# Antibody substitutions against a replication initiator A domain

The target was the replication initiator A N-terminal domain-containing protein from Eubacteriales.

Target sequence: MKFNYIYGKQAEQYDYLYIPKAFMKEELFKSMTASAKIMYAVLMEKQQKSVEMGWIDEKDHAYILANIVAIGTELNWDEAEVLAAVEELERFGLVEIAEKSEDIKLYLKRFV

Starting antibody Fv, numbered sequentially along each chain: VH: DVQLQESGPGLVKPSQSLSLTCTVTGYSISSINKLNWIRQFPGNKLEWMGYIDYRGSTVYNPSLKSRISITRDTSKNQFFLQLNSVTTEDTATYYCAIYDFSKQYWGQGTLVTVSA VL: DIVLTQSPTIMSVSPGEKVTLTCSASSSVNQGFMYWYQQKPGSSPKVWIYSMSRLASGVPARFSGSGSGTSYSLTISSMEAEDAASYFCLQESSTPYTFGGGTKLELK

Modelled complex:
Amino acid sequence: MKFNYIYGKQAEQYDYLYIPKAFMKEELFKSMTASAKIMYAVLMEKQQKSVEMGWIDEKDHAYILANIVAIGTELNWDEAEVLAAVEELERFGLVEIAEKSEDIKLYLKRFV
Amino acid sequence: DVQLQESGPGLVKPSQSLSLTCTVTGYSISSINKLNWIRQFPGNKLEWMGYIDYRGSTVYNPSLKSRISITRDTSKNQFFLQLNSVTTEDTATYYCAIYDFSKQYWGQGTLVTVSA
Amino acid sequence: DIVLTQSPTIMSVSPGEKVTLTCSASSSVNQGFMYWYQQKPGSSPKVWIYSMSRLASGVPARFSGSGSGTSYSLTISSMEAEDAASYFCLQESSTPYTFGGGTKLELK
């Protein structure tokens, strides 16, 4: 496989995951792993789609139905790596696990 | 309510195997978790022994040097510890524990004495 | 293996005094995976503080946890008689999971 240079004013349009810069800047996140930061971005992307799907609980909290195997396929991670990243986010308080069935029902938290 | 109860022989002779059962109620061990064994020696030192996860994968403390085997039976909602070739230094209170992300559920512990 | 060191082994504290228990790690630990356990004689260890600073259910608000990297502490703002116990730190940042040797907190 061969790759090309990016030329001067040329802009490439890729699909992107957006990682909050606060994860790199804030002391609170100093120990957070790169995998957890990537997972947060993946969950944020799914959060936007879940609003379109109407995934809102009885208290008006938006949730995500996370399929661990599907996320692993998307990221080329094994299932253990996906779960470790989700667990780290839960430990930092950025994820709350609601239910664990065929999918994991979880709430993604803002850090404002 | 989640409850864990350890069971097995309280007295084991040197060179034999120690076998313990953790019986779980109020929680399905098939859910996403890590099923752990921890022991506490006389003098209160705590040692994590290992876990088996919900997929059946195991991680063991290297200090136990393949003397340890952790298994489970999801149909009985139980998981097990086997420790081979025991010595008097294996005398301890043995705990089972479930790690469900940051939540932990612990058993009451069972004393196992290794003596002739 | 990450070695957790707790010193002193025994600490005597008067009622109402502030208590700080320390846990030092031999290498950096992810703070989300630091635990503190309380154990009273004849009882199993109980999770007291998880994820470095989050109190377990039923733990009095006078307890707090802090730290990062290799240095962690448990603080009691005002010592009470019921707080006399042994306290252990635990790291779950890397396997093998390891406990500190404990600090026995006594009422003076």

All structures and changes in binding were predicted by computation, and none was checked by experiment.

## The CDR3 loops

The first variant combined heavy-chain D100G and F101L and was predicted to bind far more weakly than the starting design. In CDR-H3, Asp100 had formed a salt bridge with target Lys100, while Phe101 lay against target Val86, Glu87, Ile97 and Lys100. The variant could not be placed reliably on the target. Glycine has no charge and leucine offers less surface than an aromatic ring, so either could have been responsible.

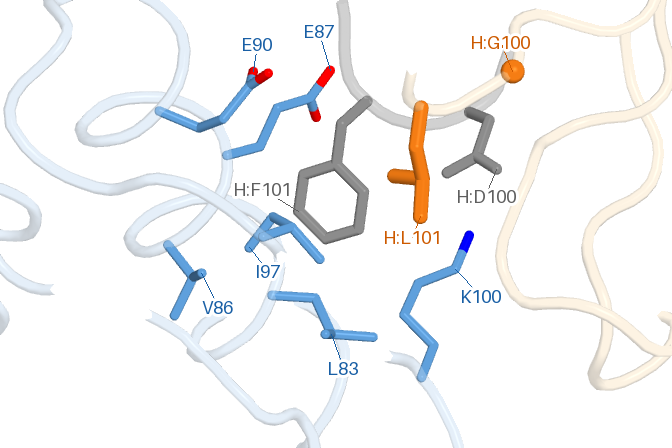
Heavy-chain F101L and D100G, overlaid on the earlier pose near target Val86, Glu87, Ile97 and Lys100, with old side chains gray, new ones orange and target residues blue. In every panel, a dashed line is a polar contact in that particular model; the description keeps to bonds found in a majority of the models.

Light-chain E92D, in CDR-L3, was predicted to strengthen binding. Aspartate kept glutamate's salt bridge with target Arg91, although it lay near the like charge of target Glu87. Heavy-chain Phe101 gained contact with target Glu90, and light-chain Asn30 lost a hydrogen bond to the backbone of target Ser31. The shorter side chain may have held the arginine with less freedom of movement, but the contacts gave no clear explanation. This variant became the running best.

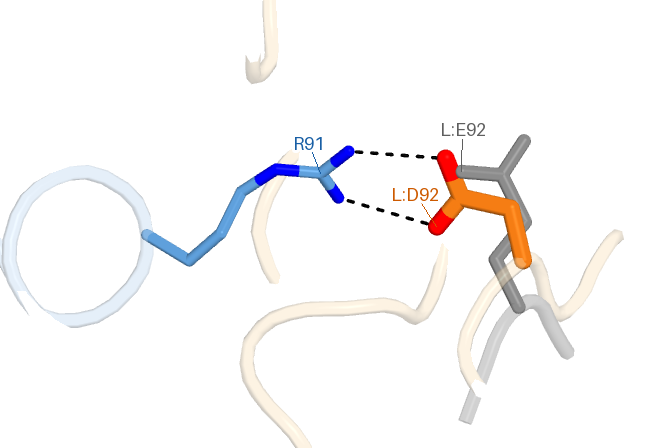
Light-chain E92D beside target Arg91.

## CDR-L1 and the surrounding loops

With light-chain N30F, the antibody was predicted to bind much worse. Asn30, in CDR-L1, had donated a hydrogen bond to target Glu88, and with phenylalanine there no dependable pose emerged. The ring could not replace that bond and was probably too bulky for this polar spot.

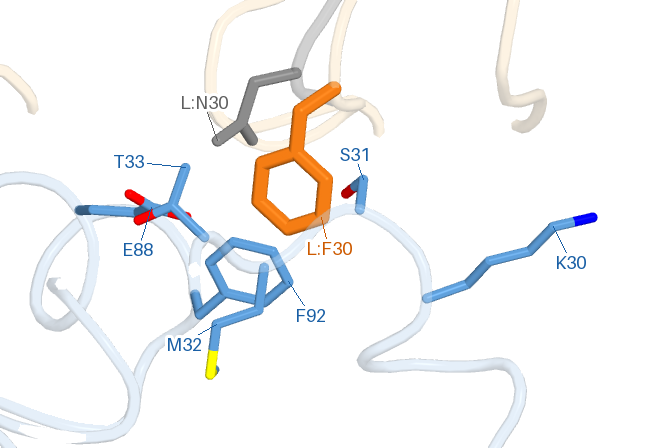
Light-chain N30F, superimposed on the earlier pose near target Ser31, Thr33, Glu88 and Phe92.

Heavy-chain L35G together with light-chain Q31I was predicted to be advantageous. Heavy-chain position 35 had no lasting contact with the target before or after. Light-chain Gln31 had only grazed target Leu28 and Ser31, whereas isoleucine settled against target Phe92, and light-chain Asn30 recovered its bond to the target Ser31 backbone. A nonpolar side chain meeting an aromatic ring was a plausible source of the gain, though an indirect effect of the glycine remained possible. Both substitutions entered the running best.

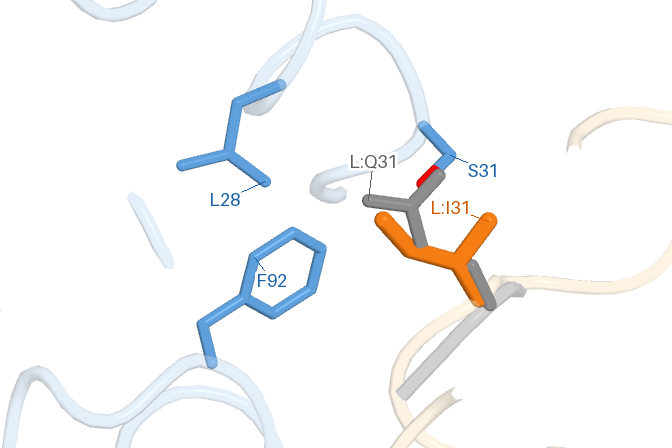
Light-chain Q31I with target Leu28, Ser31 and Phe92.

The pairing of heavy-chain Y27R and light-chain S51V was predicted to weaken binding greatly. Heavy-chain Tyr27 had brushed target Lys100, and arginine, which shares the lysine's charge, made no consistent contact. In CDR-L2, Ser51 had hydrogen-bonded to the backbone of target Arg91; valine touched that residue but had no hydroxyl to offer. Light-chain Asn30 gained a bond to target Ser31, but heavy-chain Ile32 lost target Ile104 and light-chain Phe33 lost target Glu87, suggesting a wider disturbance.

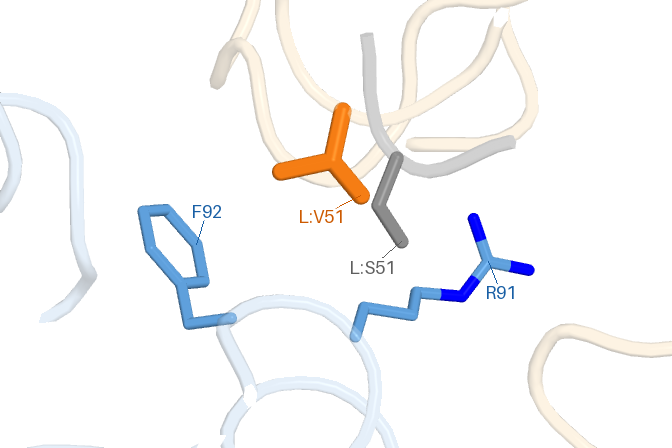
Light-chain S51V next to target Arg91 and Phe92.

A variant carrying heavy-chain Y54L and light-chain G32W, F33E and S51W was predicted to be severely damaging. Heavy-chain Tyr54 had rested on target Leu83. Light-chain Gly32 and Ser51 had hydrogen-bonded to target Arg91, and Phe33 had covered target Glu87, Glu88 and Arg91. No convincing complex was found. The tryptophans may have crowded the arginine, and the new glutamate may have been repelled by the target's own.

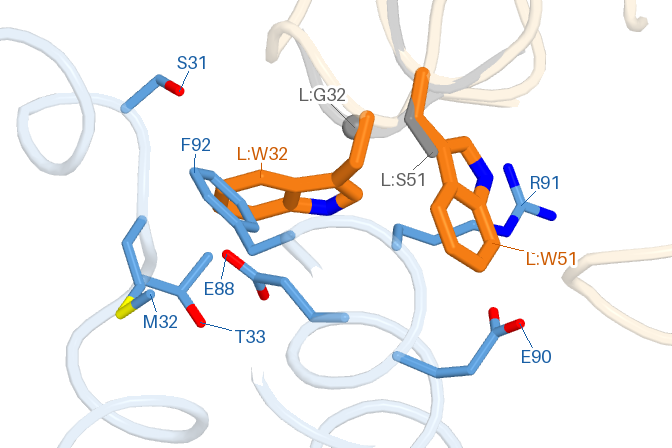
Light-chain G32W and S51W, overlaid on the earlier pose around target Glu88, Glu90, Arg91 and Phe92.

## Side chains facing target Lys100, Glu90 and Arg91

Heavy-chain D100N with light-chain Y35F was predicted to bind far worse. Asparagine still touched target Lys100 but could not form aspartate's salt bridge. Phenylalanine stayed against target Arg91 without tyrosine's hydrogen bond, and light-chain Phe33 lost contact with target Glu87. Both substitutions preserved shape while removing a polar interaction, so the cost could not be assigned to either.

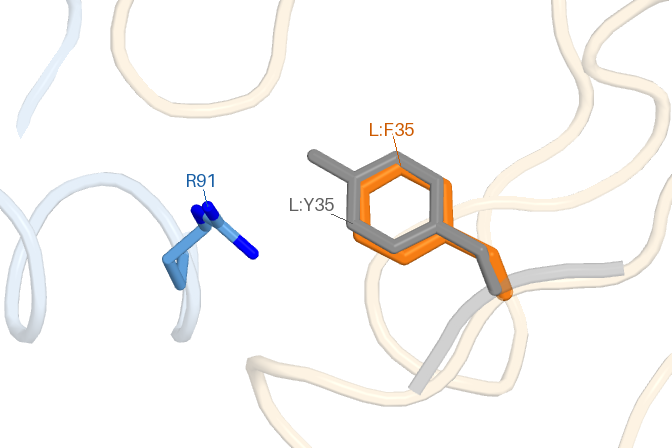
Light-chain Y35F beside target Arg91.

Heavy-chain F101R and S102R, combined with light-chain F33R and R54H, were predicted to be very harmful. The phenylalanines had supplied broad packing across the target helix that carries Glu87. Heavy-chain Ser102 had hydrogen-bonded to target Glu90, and light-chain Arg54 to the backbone of target Glu90 and Arg91. The variant had no trustworthy pose. Arginines might seem suited to a glutamate-rich helix, but here they would have sacrificed close packing and gathered positive charge around target Arg91.

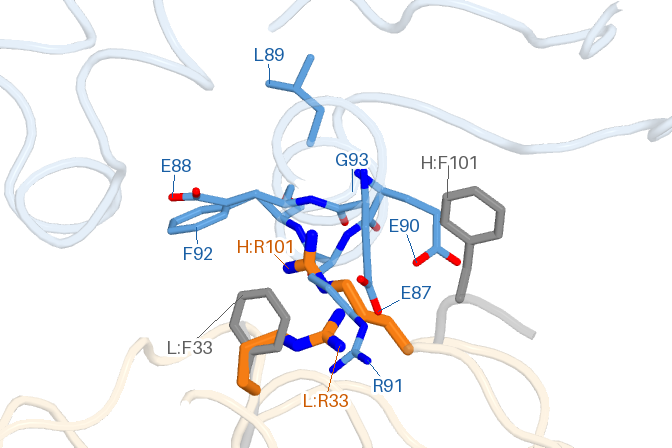
Heavy-chain F101R and light-chain F33R, superimposed on the earlier pose along target Glu87, Glu88, Glu90 and Arg91.

The next variant, with heavy-chain S31T and N33L and light-chain G32A and D92E, was predicted to bind more weakly. Heavy-chain Thr31 lost serine's hydrogen bond to target Lys100, while heavy-chain position 33 remained out of steady contact. Light-chain Ala32 reached target Phe92 but lacked glycine's backbone bond to target Arg91, and Glu92 kept the salt bridge to that arginine. Light-chain Asn30 and Ile31 gained contacts with target Ser31 and Leu28, respectively. The lost bonds may have outweighed these gains, and D92E also reversed a substitution previously predicted to help.

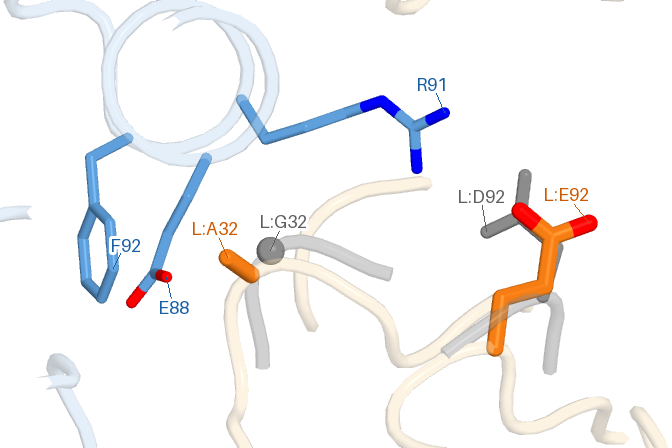
Light-chain G32A and D92E with target Glu88, Arg91 and Phe92.

On its own, heavy-chain S102N was predicted to weaken binding. Like serine, asparagine hydrogen-bonded to target Glu90 through both backbone and side chain, but its packing shifted from target Arg91 to Glu90. Because the bonds survived, the larger side chain probably just fitted less well.

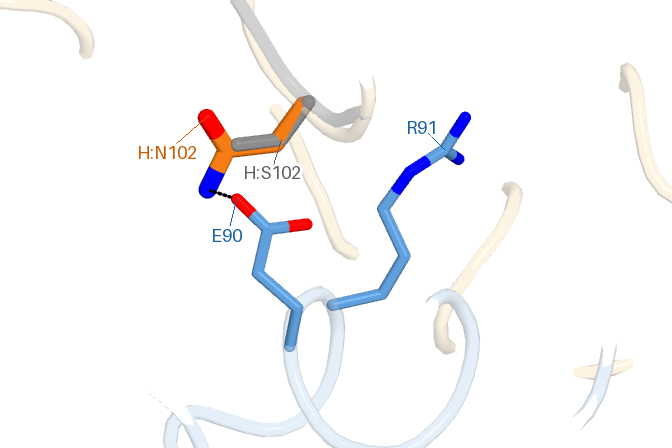
Heavy-chain S102N beside target Glu90 and Arg91.

## The patches around target Leu83 and Glu88

Introducing heavy-chain Y54N and light-chain N30L was predicted to weaken binding sharply. Tyr54, in CDR-H2, had covered target Leu83, a job poorly suited to a small polar amide. Light-chain Asn30 had bonded to target Glu88 and the target Ser31 backbone, which leucine's side chain could not do. No reliable pose remained, and either mismatch could have explained that.

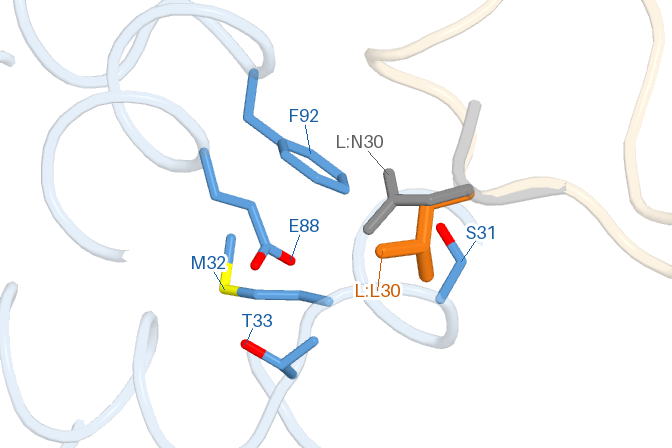
Light-chain N30L, overlaid on the earlier pose near target Ser31, Thr33, Glu88 and Phe92.

The variant with heavy-chain I32R and light-chain F33Y was predicted to bind much more weakly. Ile32, in CDR-H1, had nestled against target Leu83, Lys100 and Ile104, while light-chain Phe33 lay across target Glu87, Glu88 and Arg91. The modelled placement became uncertain. Tyrosine added only a hydroxyl, whereas arginine brought positive charge into a largely nonpolar patch beside a lysine, making it the likelier cause.

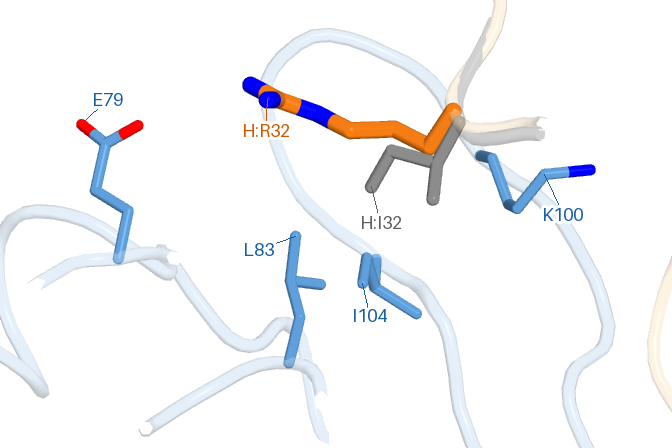
Heavy-chain I32R, superimposed on the earlier pose among target Glu79, Leu83, Lys100 and Ile104.

Heavy-chain D53T with light-chain G32A, F33Y and Y35Q was predicted to bind more tightly. Heavy-chain position 53 had no regular target contact in either form. Light-chain Ala32 kept the backbone bond to target Arg91 and added packing on target Phe92. Light-chain Tyr33 stayed on target Glu88 and Arg91 but left Glu87, while Gln35 gave up tyrosine's hydrogen bond and only skimmed target Arg91. Elsewhere, light-chain Asn30 gained a bond to target Ser31, and heavy-chain Phe101 lost contact with target Glu90.

All four substitutions joined the running best. The alanine's methyl group may have filled a small gap, but no single substitution could be credited. G32A and F33Y had each appeared in a variant predicted to bind worse, showing how a combination can obscure its parts. The hydrogen bond from light-chain Tyr35 also seemed dispensable here, which cast more suspicion on heavy-chain D100N in the earlier pair.

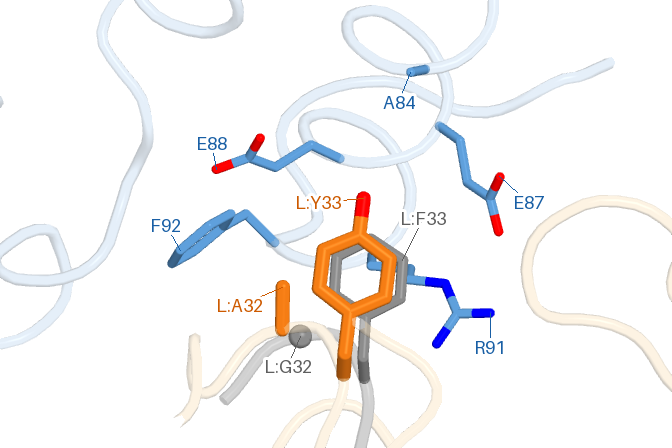
Light-chain F33Y and G32A with target Glu87, Glu88, Arg91 and Phe92.

## The light-chain pocket around target Arg91

Light-chain D92T was predicted to be highly damaging. Aspartate had formed a salt bridge with target Arg91, and the threonine variant found no secure pose. Since both acidic residues had supported binding in the models, negative charge appeared to be what this position needed.

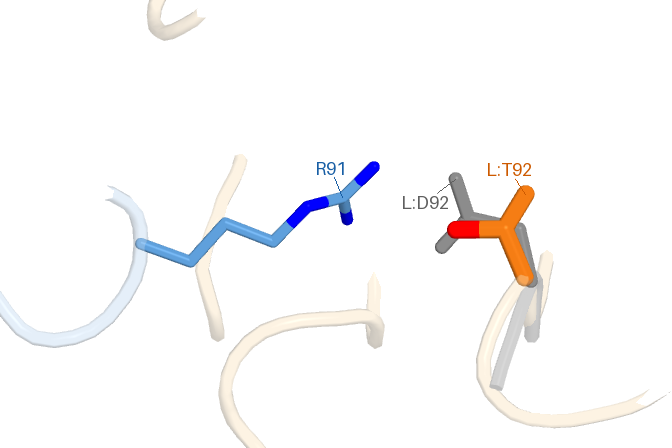
Light-chain D92T, overlaid on the earlier pose beside target Arg91.

Heavy-chain Y54F and S102A, together with light-chain S51T and D92Y, were predicted to bind far worse. The heavy-chain substitutions removed hydroxyls that had bonded to target Glu79 and Glu90, respectively. Light-chain Thr51 added a methyl where serine had met the target Arg91 backbone, and Tyr92 removed the charge paired with that arginine. No credible pose resulted. Given the threonine result at light-chain position 92, losing this charge might have been enough.

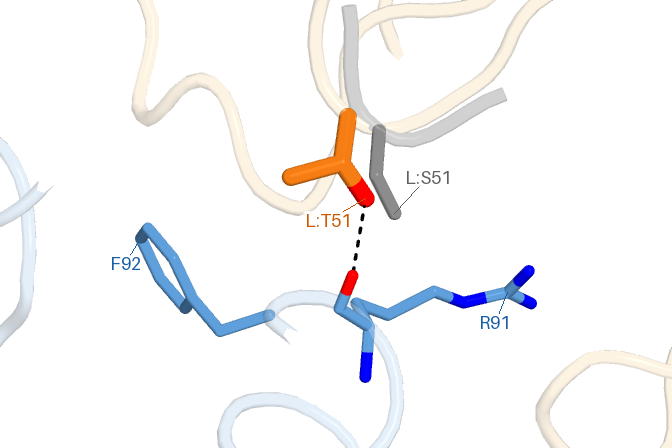
Light-chain S51T near target Arg91 and Phe92.

Combining heavy-chain D100W with light-chain N30Y, I31F and D92V was predicted to be very harmful. The aspartates had paired with target Lys100 and Arg91. Light-chain Asn30 had bonded to target Ser31 and Glu88, and Ile31 had fitted against target Leu28 and Phe92. The variant could not be positioned with confidence, plausibly because added bulk could not make up for lost salt bridges and hydrogen bonds.

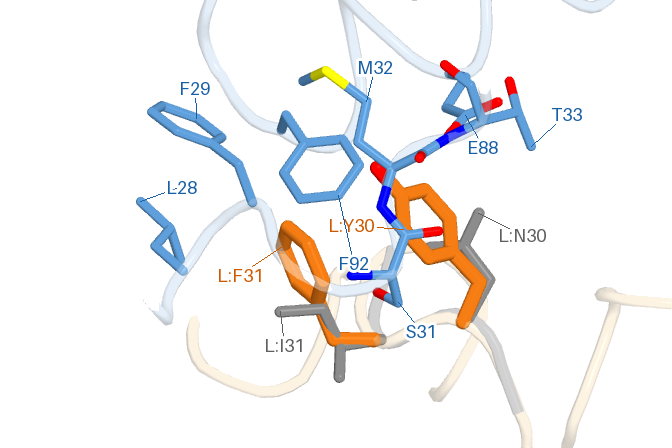
Light-chain N30Y and I31F, superimposed on the earlier pose near target Leu28, Ser31, Glu88 and Phe92.

Light-chain Y33R alone was predicted to weaken binding drastically. Tyrosine had lain against target Glu88 and Arg91, and arginine yielded no well-defined complex. An aromatic face can stack on an arginine, whereas a second positive charge would tend to repel it. With the earlier glutamate variant, this suggested that the site favored a ring over either charge.

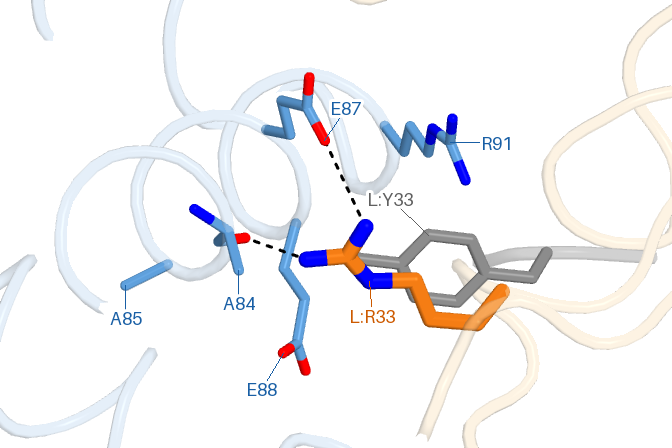
Light-chain Y33R, overlaid on the earlier pose near target Glu87, Glu88 and Arg91.

A variant with heavy-chain I32L and light-chain N30S, Y33F and D92E was predicted to bind much worse. Heavy-chain Leu32 still touched target Leu83 and Ile104 but lost the backbone bond to target Lys100. Light-chain Ser30 kept the bond to target Glu88 and lost those to target Ser31. Light-chain Phe33 regained target Glu87, and Glu92 held target Arg91 while lying near Glu87's like charge.

Heavy-chain Lys34 gained a salt bridge with target Glu87, and heavy-chain Phe101 shifted from target Lys100 toward Glu90 and Arg91. However, heavy-chain Ser31 and Tyr54 lost their bonds to target Lys100 and Glu79, respectively. Individually conservative substitutions had apparently added up to a poorer fit.

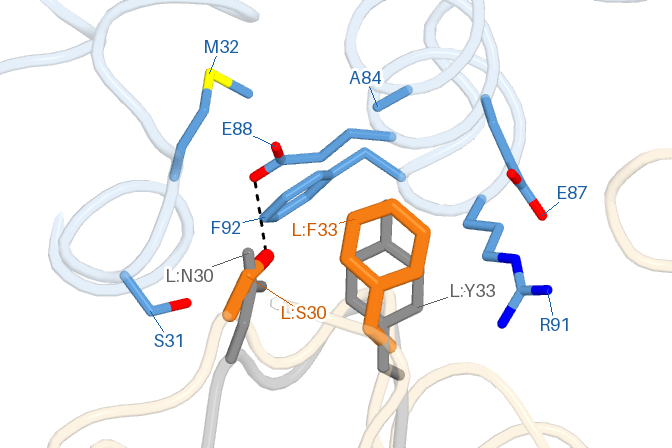
Light-chain N30S and Y33F with target Ser31, Glu87, Glu88 and Arg91.

## The whole interface

The best design overall carried heavy-chain L35G and D53T and light-chain Q31I, G32A, F33Y, Y35Q and E92D. It was predicted to bind far better than the starting design, with a confidently modelled interface.

Final sequences: VH: DVQLQESGPGLVKPSQSLSLTCTVTGYSISSINKGNWIRQFPGNKLEWMGYITYRGSTVYNPSLKSRISITRDTSKNQFFLQLNSVTTEDTATYYCAIYDFSKQYWGQGTLVTVSA VL: DIVLTQSPTIMSVSPGEKVTLTCSASSSVNIAYMQWYQQKPGSSPKVWIYSMSRLASGVPARFSGSGSGTSYSLTISSMEAEDAASYFCLQDSSTPYTFGGGTKLELK

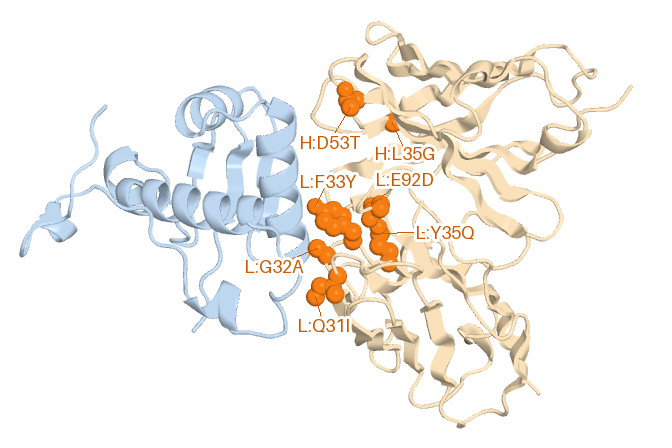
The final complex, with the target pale blue, the antibody pale orange and side chains that differ from the start shown as orange spheres.

The predictions favored an interface centered on target Arg91, with an acid at light-chain position 92, preferably aspartate, and an aromatic ring at light-chain position 33. Light-chain Ser51 and Arg54 supplied hydrogen bonds to the target backbone there. Nearby, the models favored polar light-chain Asn30 for target Ser31 and Glu88, and nonpolar light-chain Ile31 and Ala32 against target Phe92, although those last two were never tested alone.

In the heavy chain, small Ser102 was preferred to asparagine at target Glu90. Evidence from combined substitutions also favored keeping Asp100 and Ser31 for target Lys100, Phe101 against target Val86 and Ile97, and Ile32 and Tyr54 over target Leu83.

The predictions argued against neutralizing the acids that faced target Arg91 and Lys100, replacing the packing rings with charged side chains, and putting bulky hydrophobic residues where small polar ones made hydrogen bonds.